# Substitutions in a minibinder against endoribonuclease YbeY

The target was endoribonuclease YbeY from an Armatimonadota bacterium.

Target sequence: MKHRVLISNSTKRRPRTAPMREALEAMLDSEDQPPSEISILLTDADGIRRLNRGYRGIDHPTDVLSFPLGDGPEVSELQMLGDIAICLPVADKQAANNGIPLETELACLAVHGGLHLLGYDHRTEADRRAMNDKMNRIVASVGLIPAVAWSSNYSVRS

Starting binder sequence: MEIRFEKWSESDEQEIDKLAEKLAYLAARRVGEDDDGPASDVIDRAAFLIEFVSSFDNAEEAKEFLQERIEYYLNN

Here is the predicted structure of the unmutated complex.
């Protein structure tokens, strides 16, 4: 059984999503995950704010949110890892600022969110560098060139 | 920017909302240490699910998606 990456888009924009799907599948393979499912929602600034009501004191639009499921069931044929929401207007701005295509930025955001679903964190500088290095290797493995100083305004929902 | 009512009946939308809330509750419980997840987490997860399925071609696909995930949590 293969990995399942489900992508839904509630916006009027229609970016190519195949690179993001391929990057997440590569992430799951490189992390030795059993067949796994991740759901991704592409949304706008209003949508991301509606999904992020639990985060008090955040003044800036979030680029990506993740909703992890915790430890998965050990007897299921498909491991449901959780949900990722990506804010397209923020991704557009970040891609332009970083000088990379939107599709590459989306792959970076998706893999960053996916690593958080797998339990990676960036609370220390060493953790942040390790996560970014891993994200960059994964995105490069599917033929994309990520930005050198990539960073995310990421939020985890639990 | 299509509104959901043009695609689905009001009855279907109400059923989908209830399924999304149930799934959000089950998912939030799984992550929390207590039996009840925080109310804001349930609300945010339900909002995700409703928006996620809003682009599906028809309400039956949305219901099947949500029901499959509910069964996943109920069996594990």
């Amino acid at each position: 059984m293969k990995h399942r990456v489900l992508i839904s888009n509630s916006t009027k924009r229609r970016p190519r999503t195949a690179p993001m799907r391929e990057a997440l599948e590569a992430m799951l393979d490189s992390e030795d995950q059993p067949p796994s499912e991740i759901s991704i929602l592409l949304t706008d600034a209003d949508g991301i704010r509606r999904l992020n009501r639990g985060y008090r004191g955040i003044d800036h639009p979030t680029d990506v949110l993740s909703f992890p499921l915790g430890d998965g069931p050990e007897v299921s044929e498909l491991q449901m890892l959780g949900d990722i929401a990506i804010c397209l207007p923020v991704a557009d701005k970040q891609a332009a600022n970083n000088g990379i295509p939107l599709e590459t930025e989306l792959a970076c955001l998706a893999v960053h969110g996916g690593l958080h679903l797998l339990g990676y964190d960036h609370r220390t500088e060493a953790d942040r560098r390790a996560m970014n290095d891993k994200m960059n290797r994964i995105v490069a493995s599917v033929g994309l060139i990520p930005a050198v100083a990539w960073s995310s305004n990421y939020s985890v929902r639990s | 920017m299509e509104i959901r009512f043009e695609k689905w009946s009001e009855s279907d939308e109400q059923e989908i909302d209830k399924l999304a809330e149930k799934l959000a509750y089950l998912a939030a419980r799984r992550v929390g240490e207590d039996d009840d997840g925080p109310a804001s987490d349930v609300i945010d997860r339900a909002a995700f699910l409703i928006e996620f399925v809003s682009s599906f071609d028809n309400a039956e696909e949305a219901k099947e998606f949500l029901q499959e995930r509910i069964e996943y949590y109920l069996n594990n």

All structures and effects described here were computed, and none was measured in an assay.

## Glutamate 51 to alanine, serine 55 to tyrosine

For predicted binding, this pair of substitutions was strongly detrimental relative to the template, the best design so far. Glu51, in binder helix 3, had hydrogen-bonded to target Ser10 and Thr43 and paired with Arg50; alanine only grazed target Leu41. In the following binder loop, Tyr55 rested against target Ser10 but lacked serine's hydrogen bond to Ser8. Those polar losses probably outweighed a new bond from binder Asp44 to the target Arg53 backbone.

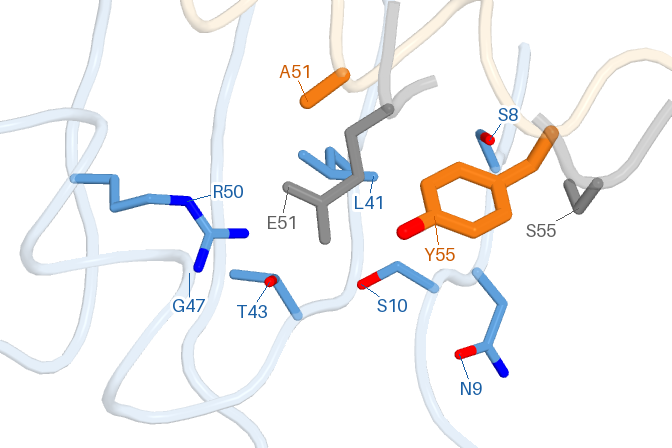
Glutamate 51 to alanine and serine 55 to tyrosine near target Ser8, Ser10, Thr43 and Arg50, with old side chains gray, new ones orange and target residues blue. Each close-up shows one of several predicted models, with close polar atoms joined by dashes; a bond that most other predictions lack is treated as absent in the text.

## Aspartate 41 to lysine, arginine 45 to methionine

With these helix 3 substitutions, binding was expected to fall sharply, and no reliable complex emerged. Asp41 had been peripheral, whereas Arg45 had lain against target Phe67 and hydrogen-bonded to the Pro68 backbone. Methionine cannot donate that bond, a plausible cause of the decline.

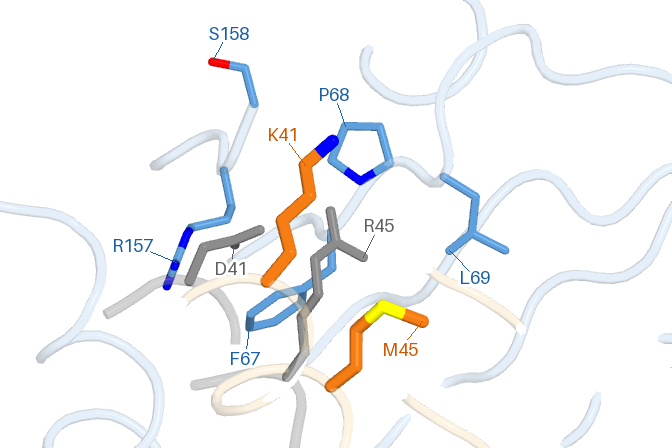
Arginine 45 to methionine and aspartate 41 to lysine near target Phe67, Pro68 and Arg157.

## Arginine 45 to tyrosine, phenylalanine 48 to isoleucine

Here the predicted verdict was severe impairment, with the binder's placement left uncertain. Phe48, in helix 3, had nestled among target Leu41, Leu51, Phe67, Asp83, Ile84 and Ala85. Isoleucine may have underfilled this largely hydrophobic site, though Arg45 was lost too.

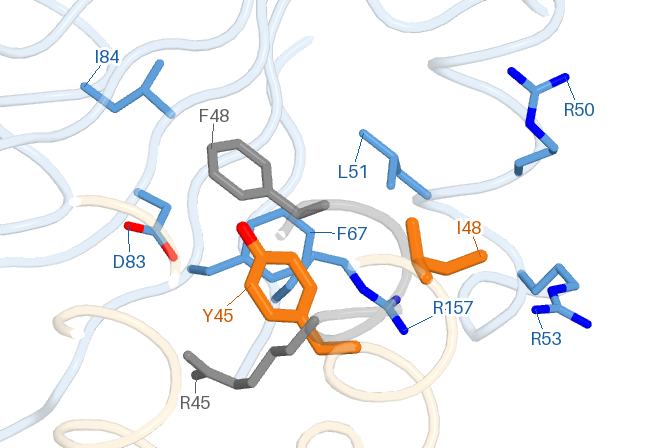
Phenylalanine 48 to isoleucine and arginine 45 to tyrosine, overlaid on the template's pose near target Leu51, Phe67 and Asp83.

## Aspartate 44 to tyrosine, arginine 45 to serine

Introduced together, these substitutions greatly impaired modelled binding and left no dependable pose. Asp44, in helix 3, had bonded to the target Gly54 backbone and paired with Arg157. Tyrosine may have been too bulky there, and serine too short to replace Arg45.

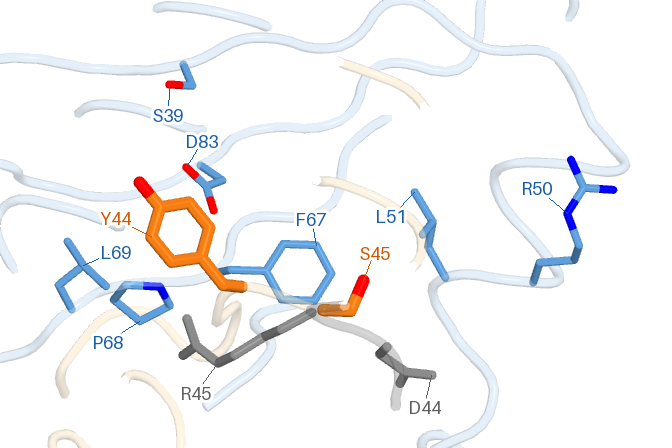
Aspartate 44 to tyrosine and arginine 45 to serine, overlaid on the template's pose near target Leu51, Phe67 and Pro68.

## Phenylalanine 48 to glutamine, phenylalanine 52 to tyrosine

This pair was highly detrimental to predicted binding, and docking became uncertain. Phe52, also in helix 3, had covered the target strands at Leu6, Ser8 and Ser39 through Leu41, its backbone bonding to Ser8. Both replacements added polar groups where nonpolar rings had sat, probably making burial costly.

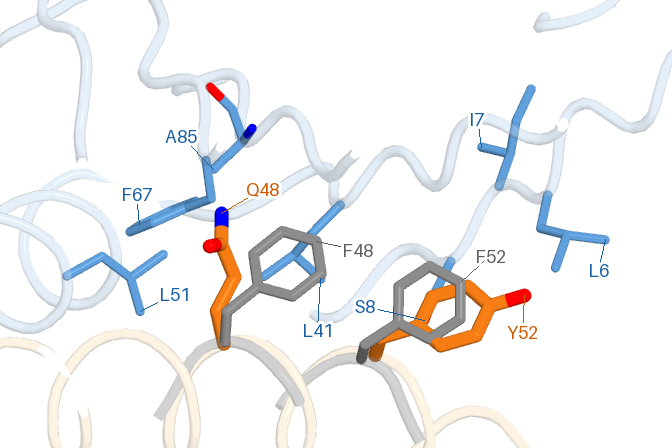
Phenylalanine 52 to tyrosine and phenylalanine 48 to glutamine, overlaid on the template's pose near target Leu6, Leu41 and Phe67.

## Aspartate 41 to glycine, arginine 69 to methionine

Binding of this variant was expected to drop far below the template's, and its orientation was unresolved. Arg69, in binder helix 4, had formed salt bridges with target Glu37 and Asp83 and a hydrogen bond to Ser39. Methionine lacks the necessary charge and donors, while glycine may have loosened helix 3.

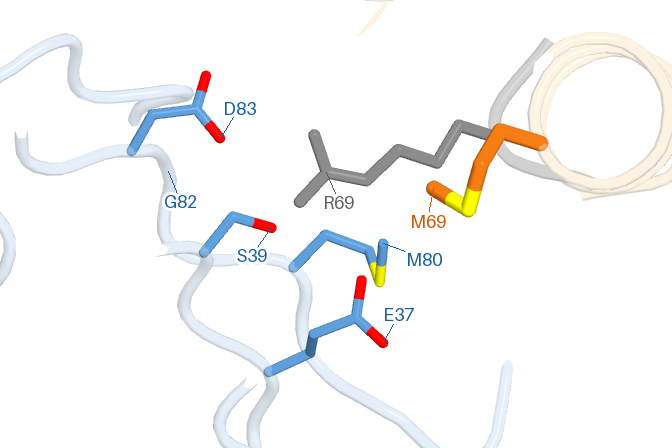
Arginine 69 to methionine near target Glu37, Ser39 and Asp83.

## Phenylalanine 52 to serine, arginine 69 to asparagine

The computed verdict was a large impairment, without a trustworthy complex. Serine removed the ring covering the target strands, and asparagine is too short and neutral to reproduce arginine's salt bridges. Either loss might have sufficed.

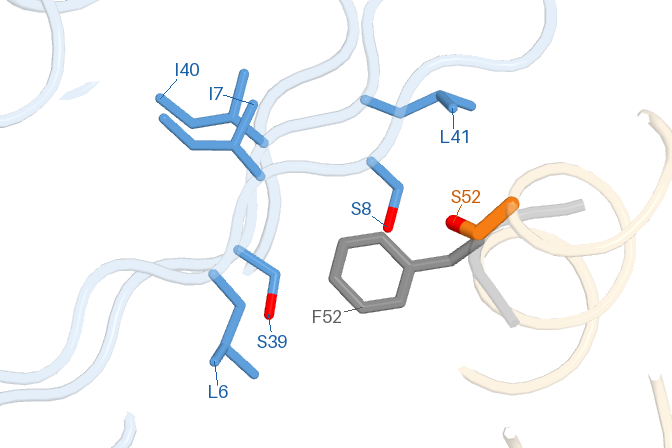
Phenylalanine 52 to serine near target Leu6, Ser8 and Leu41.

## Alanine 47 to valine, phenylalanine 52 to lysine

These substitutions badly weakened predicted binding, and the binder could not be placed reliably. Ala47, in helix 3, had only brushed target Leu51. The likelier problem was lysine's charge beside target Leu6 and Leu41, although valine also suits helices less well than alanine.

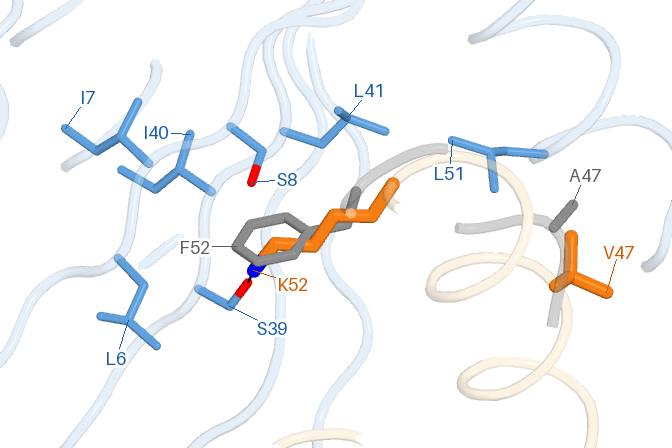
Phenylalanine 52 to lysine and alanine 47 to valine near target Leu6, Leu41 and Leu51.

## Phenylalanine 52 to glutamate, phenylalanine 65 to arginine

For modelled binding, the combination was very harmful and gave no credible arrangement. Both rings, with Phe65 coming from helix 4, had contacted target Leu6. Charged replacements presumably suited that nonpolar side chain poorly.

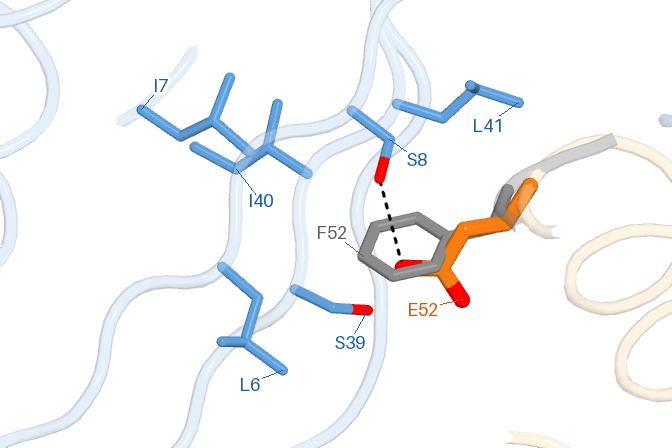
Phenylalanine 52 to glutamate near target Leu6, Ser8 and Leu41.

## Aspartate 44 to tyrosine, arginine 69 to serine

Binding was expected to decrease steeply, again without a settled pose. Tyrosine may have crowded the target helix around Leu51 and Gly54, while serine gave up the pairing with the target's acidic residues. Their effects could not be separated.

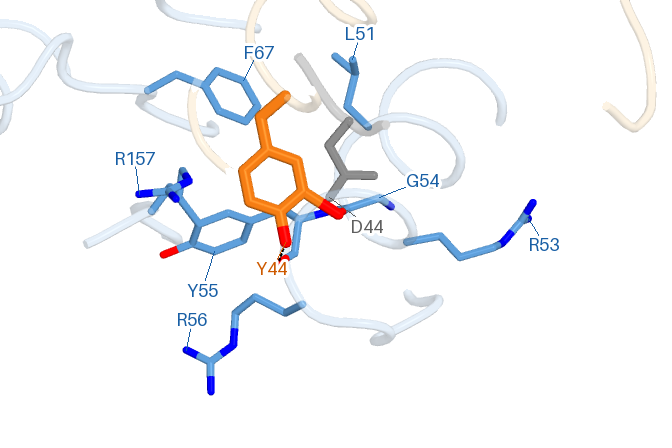
Aspartate 44 to tyrosine near target Leu51, Gly54 and Arg157.

## Arginine 45 to methionine, glutamate 51 to methionine

The prediction for this pair was major impairment, with no convincing docking. Methionines preserve length but could not be expected to replace the hydrogen bonds to target Pro68, Ser10 and Thr43, suggesting that nonpolar contact alone was insufficient.

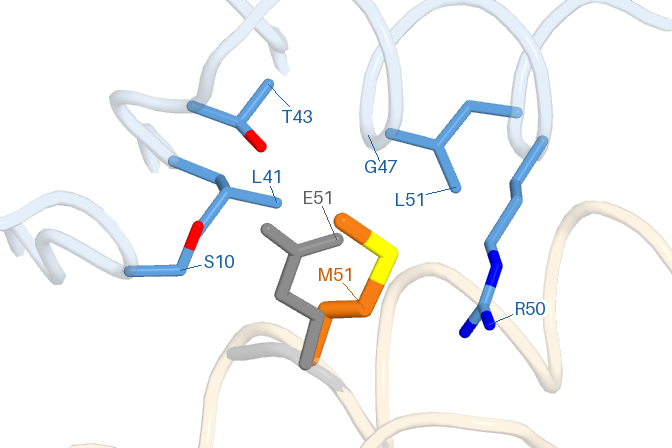
Glutamate 51 to methionine near target Ser10, Thr43 and Arg50.

## Arginine 45 to valine, tyrosine 73 to histidine

Together these substitutions severely reduced computed binding and left the pose in doubt. Valine lacks arginine's reach and hydrogen-bond donors. In helix 4, histidine offered a smaller, more polar ring where Tyr73 had met target Leu69. Both may have weakened the hold on that target loop.

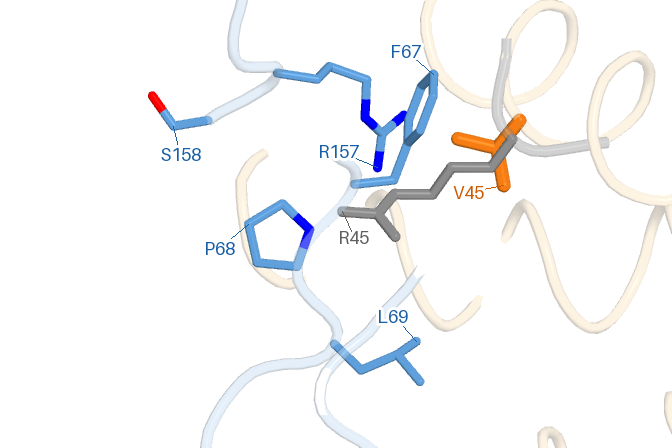
Arginine 45 to valine near target Phe67, Pro68 and Leu69.

## Proline 38 to alanine, phenylalanine 48 to threonine

This pair was strongly unfavorable for predicted binding and yielded no reliable structure of the complex. Pro38, in a binder loop, had made no persistent target contact. Small, polar threonine in the Phe48 site was the more probable cause, though altered loop geometry remained possible.

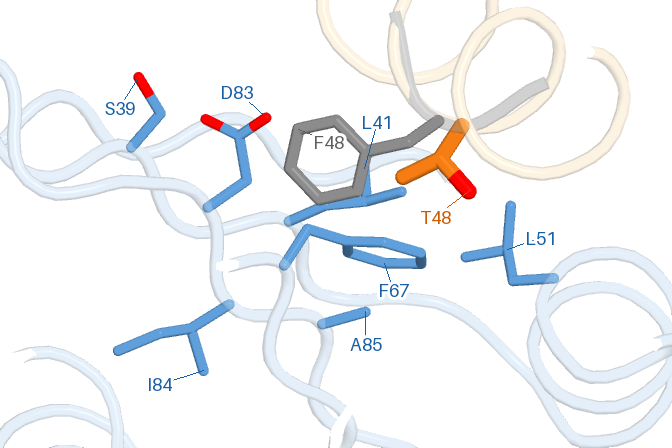
Phenylalanine 48 to threonine, overlaid on the template's pose near target Leu41, Leu51 and Phe67.

## Glutamate 2 to isoleucine, valine 31 to alanine

With this variant, binding was expected to increase, and it became the template. Position 2, in helix 1, had no lasting target contact before or after. In helix 2, Ala31 kept valine's contact with target Leu69 but lost Ser158. Binder Arg69 also lost its salt bridge to target Asp83, and binder Tyr72 its contact with Pro73. The contacts did not explain the gain.

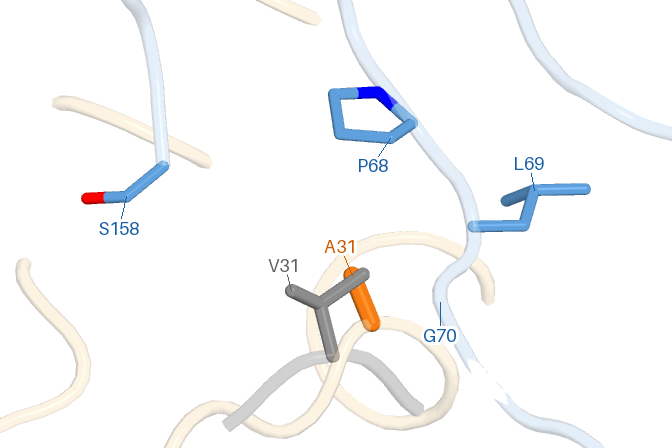
Valine 31 to alanine near target Leu69 and Ser158.

## Isoleucine 43 to tyrosine, phenylalanine 48 to leucine

Against the new template, the predicted verdict was a large impairment. Tyr43, in helix 3, turned a glancing contact with target Arg53 into packing and a hydrogen bond. Leu48 still met target Leu51, Phe67 and Asp83, but no longer reached Ser39, Leu41, Ile84 or Ala85. Poorer filling of this site apparently outweighed the gains, which included the restored salt bridge from binder Arg69 to target Asp83.

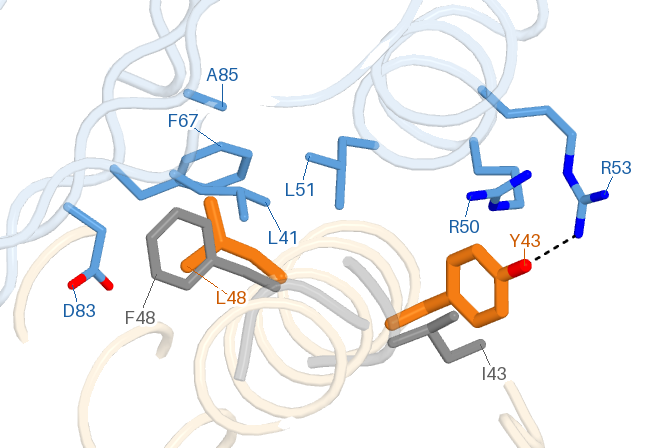
Phenylalanine 48 to leucine and isoleucine 43 to tyrosine near target Leu41, Arg53, Phe67 and Ala85.

## Aspartate 41 to lysine, aspartate 44 to alanine

These substitutions greatly improved predicted binding and were carried forward. In the template, both aspartates had paired with target Arg157. Now Lys41 lay along target Tyr55, and Ala44 sat against Gly54 and Tyr55. Binder Glu33 gained a hydrogen bond to target Tyr55, and binder Ser40 one to the Gly54 backbone, while Glu51 lost its salt bridge to target Arg50.

A small side chain at 44 may have let the target helix settle closer, consistent with the poor showing of both Tyr44 variants, although neither substitution was tested alone. Lys41 had earlier fared badly alongside Met45, which pointed to the loss of Arg45 as the trouble there.

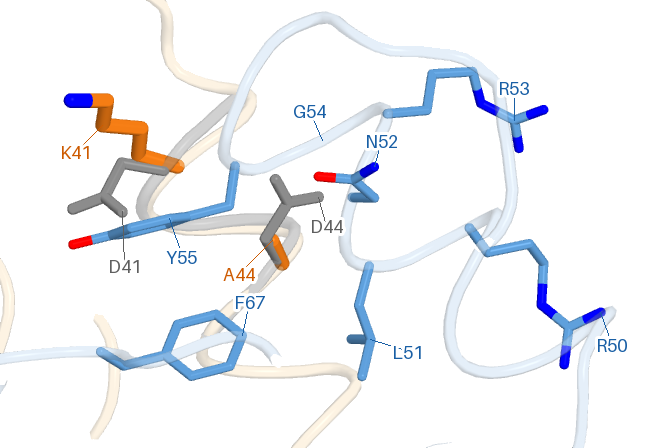
Aspartate 44 to alanine and aspartate 41 to lysine near target Leu51, Gly54 and Tyr55.

## Serine 40 to arginine, phenylalanine 65 to tyrosine

For predicted binding, this pair was roughly neutral, and the template was retained. Arg40, in helix 3, kept serine's hydrogen bond to the target Gly54 backbone but not its packing. Tyr65 exchanged contact with target Leu6 for a hydrogen bond to Ser39. Gains and losses may have balanced.

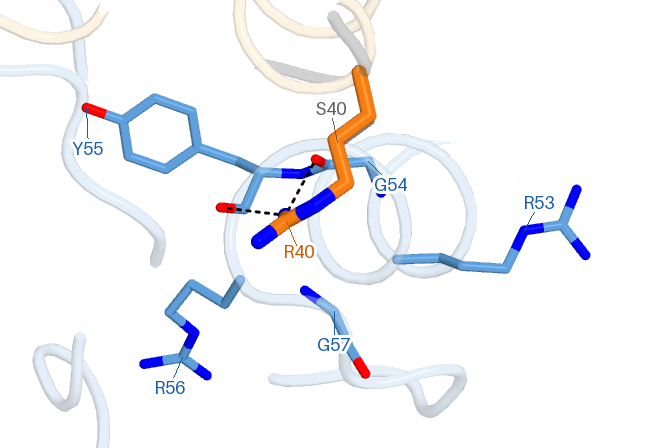
Serine 40 to arginine near target Arg53, Gly54 and Tyr55.

## What the predictions favor against YbeY

The best design carried Ile2, Ala31, Lys41 and Ala44. Its interface was modelled with confidence, and its predicted binding far exceeded that of the starting design.

Final binder sequence: MIIRFEKWSESDEQEIDKLAEKLAYLAARRAGEDDDGPASKVIARAAFLIEFVSSFDNAEEAKEFLQERIEYYLNN

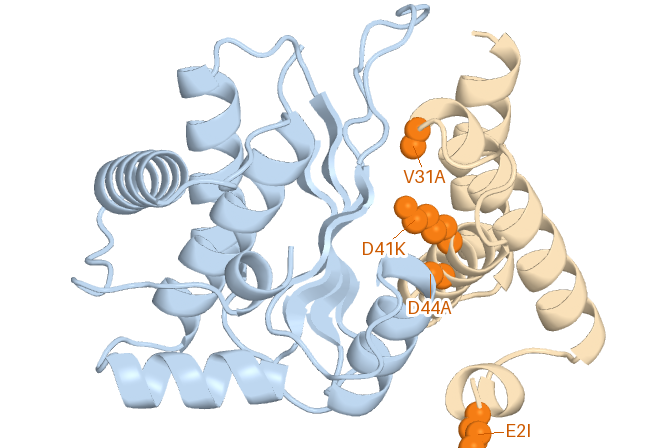
The final complex, with the target pale blue, the binder pale orange and side chains that differ from the start as orange spheres.

Because substitutions came in pairs, preferences at single positions remained inferences. The predictions favored an interface carried by binder helix 3, with Phe48 filling the site around target Leu41, Leu51 and Phe67, and Phe52 covering the strands beside Leu6. Binder Ala44 and Lys41 together suited target Gly54 and Tyr55.

Around this core, they favored polar side chains on the binder: Arg45 for the target's Pro68 backbone and Tyr55, Glu51 for Ser10 and Thr43, Ser55 for Ser8, and Arg69 for Glu37. The salt bridges to target Arg50, Asp83 and Arg157 appeared dispensable, and binder positions 40 and 65 tolerated arginine and tyrosine together. The changes to avoid, as modelled, were smaller or more polar residues at binder positions 48 and 52, a bulky ring at 44, and loss of the charged side chains at 45, 51 and 69.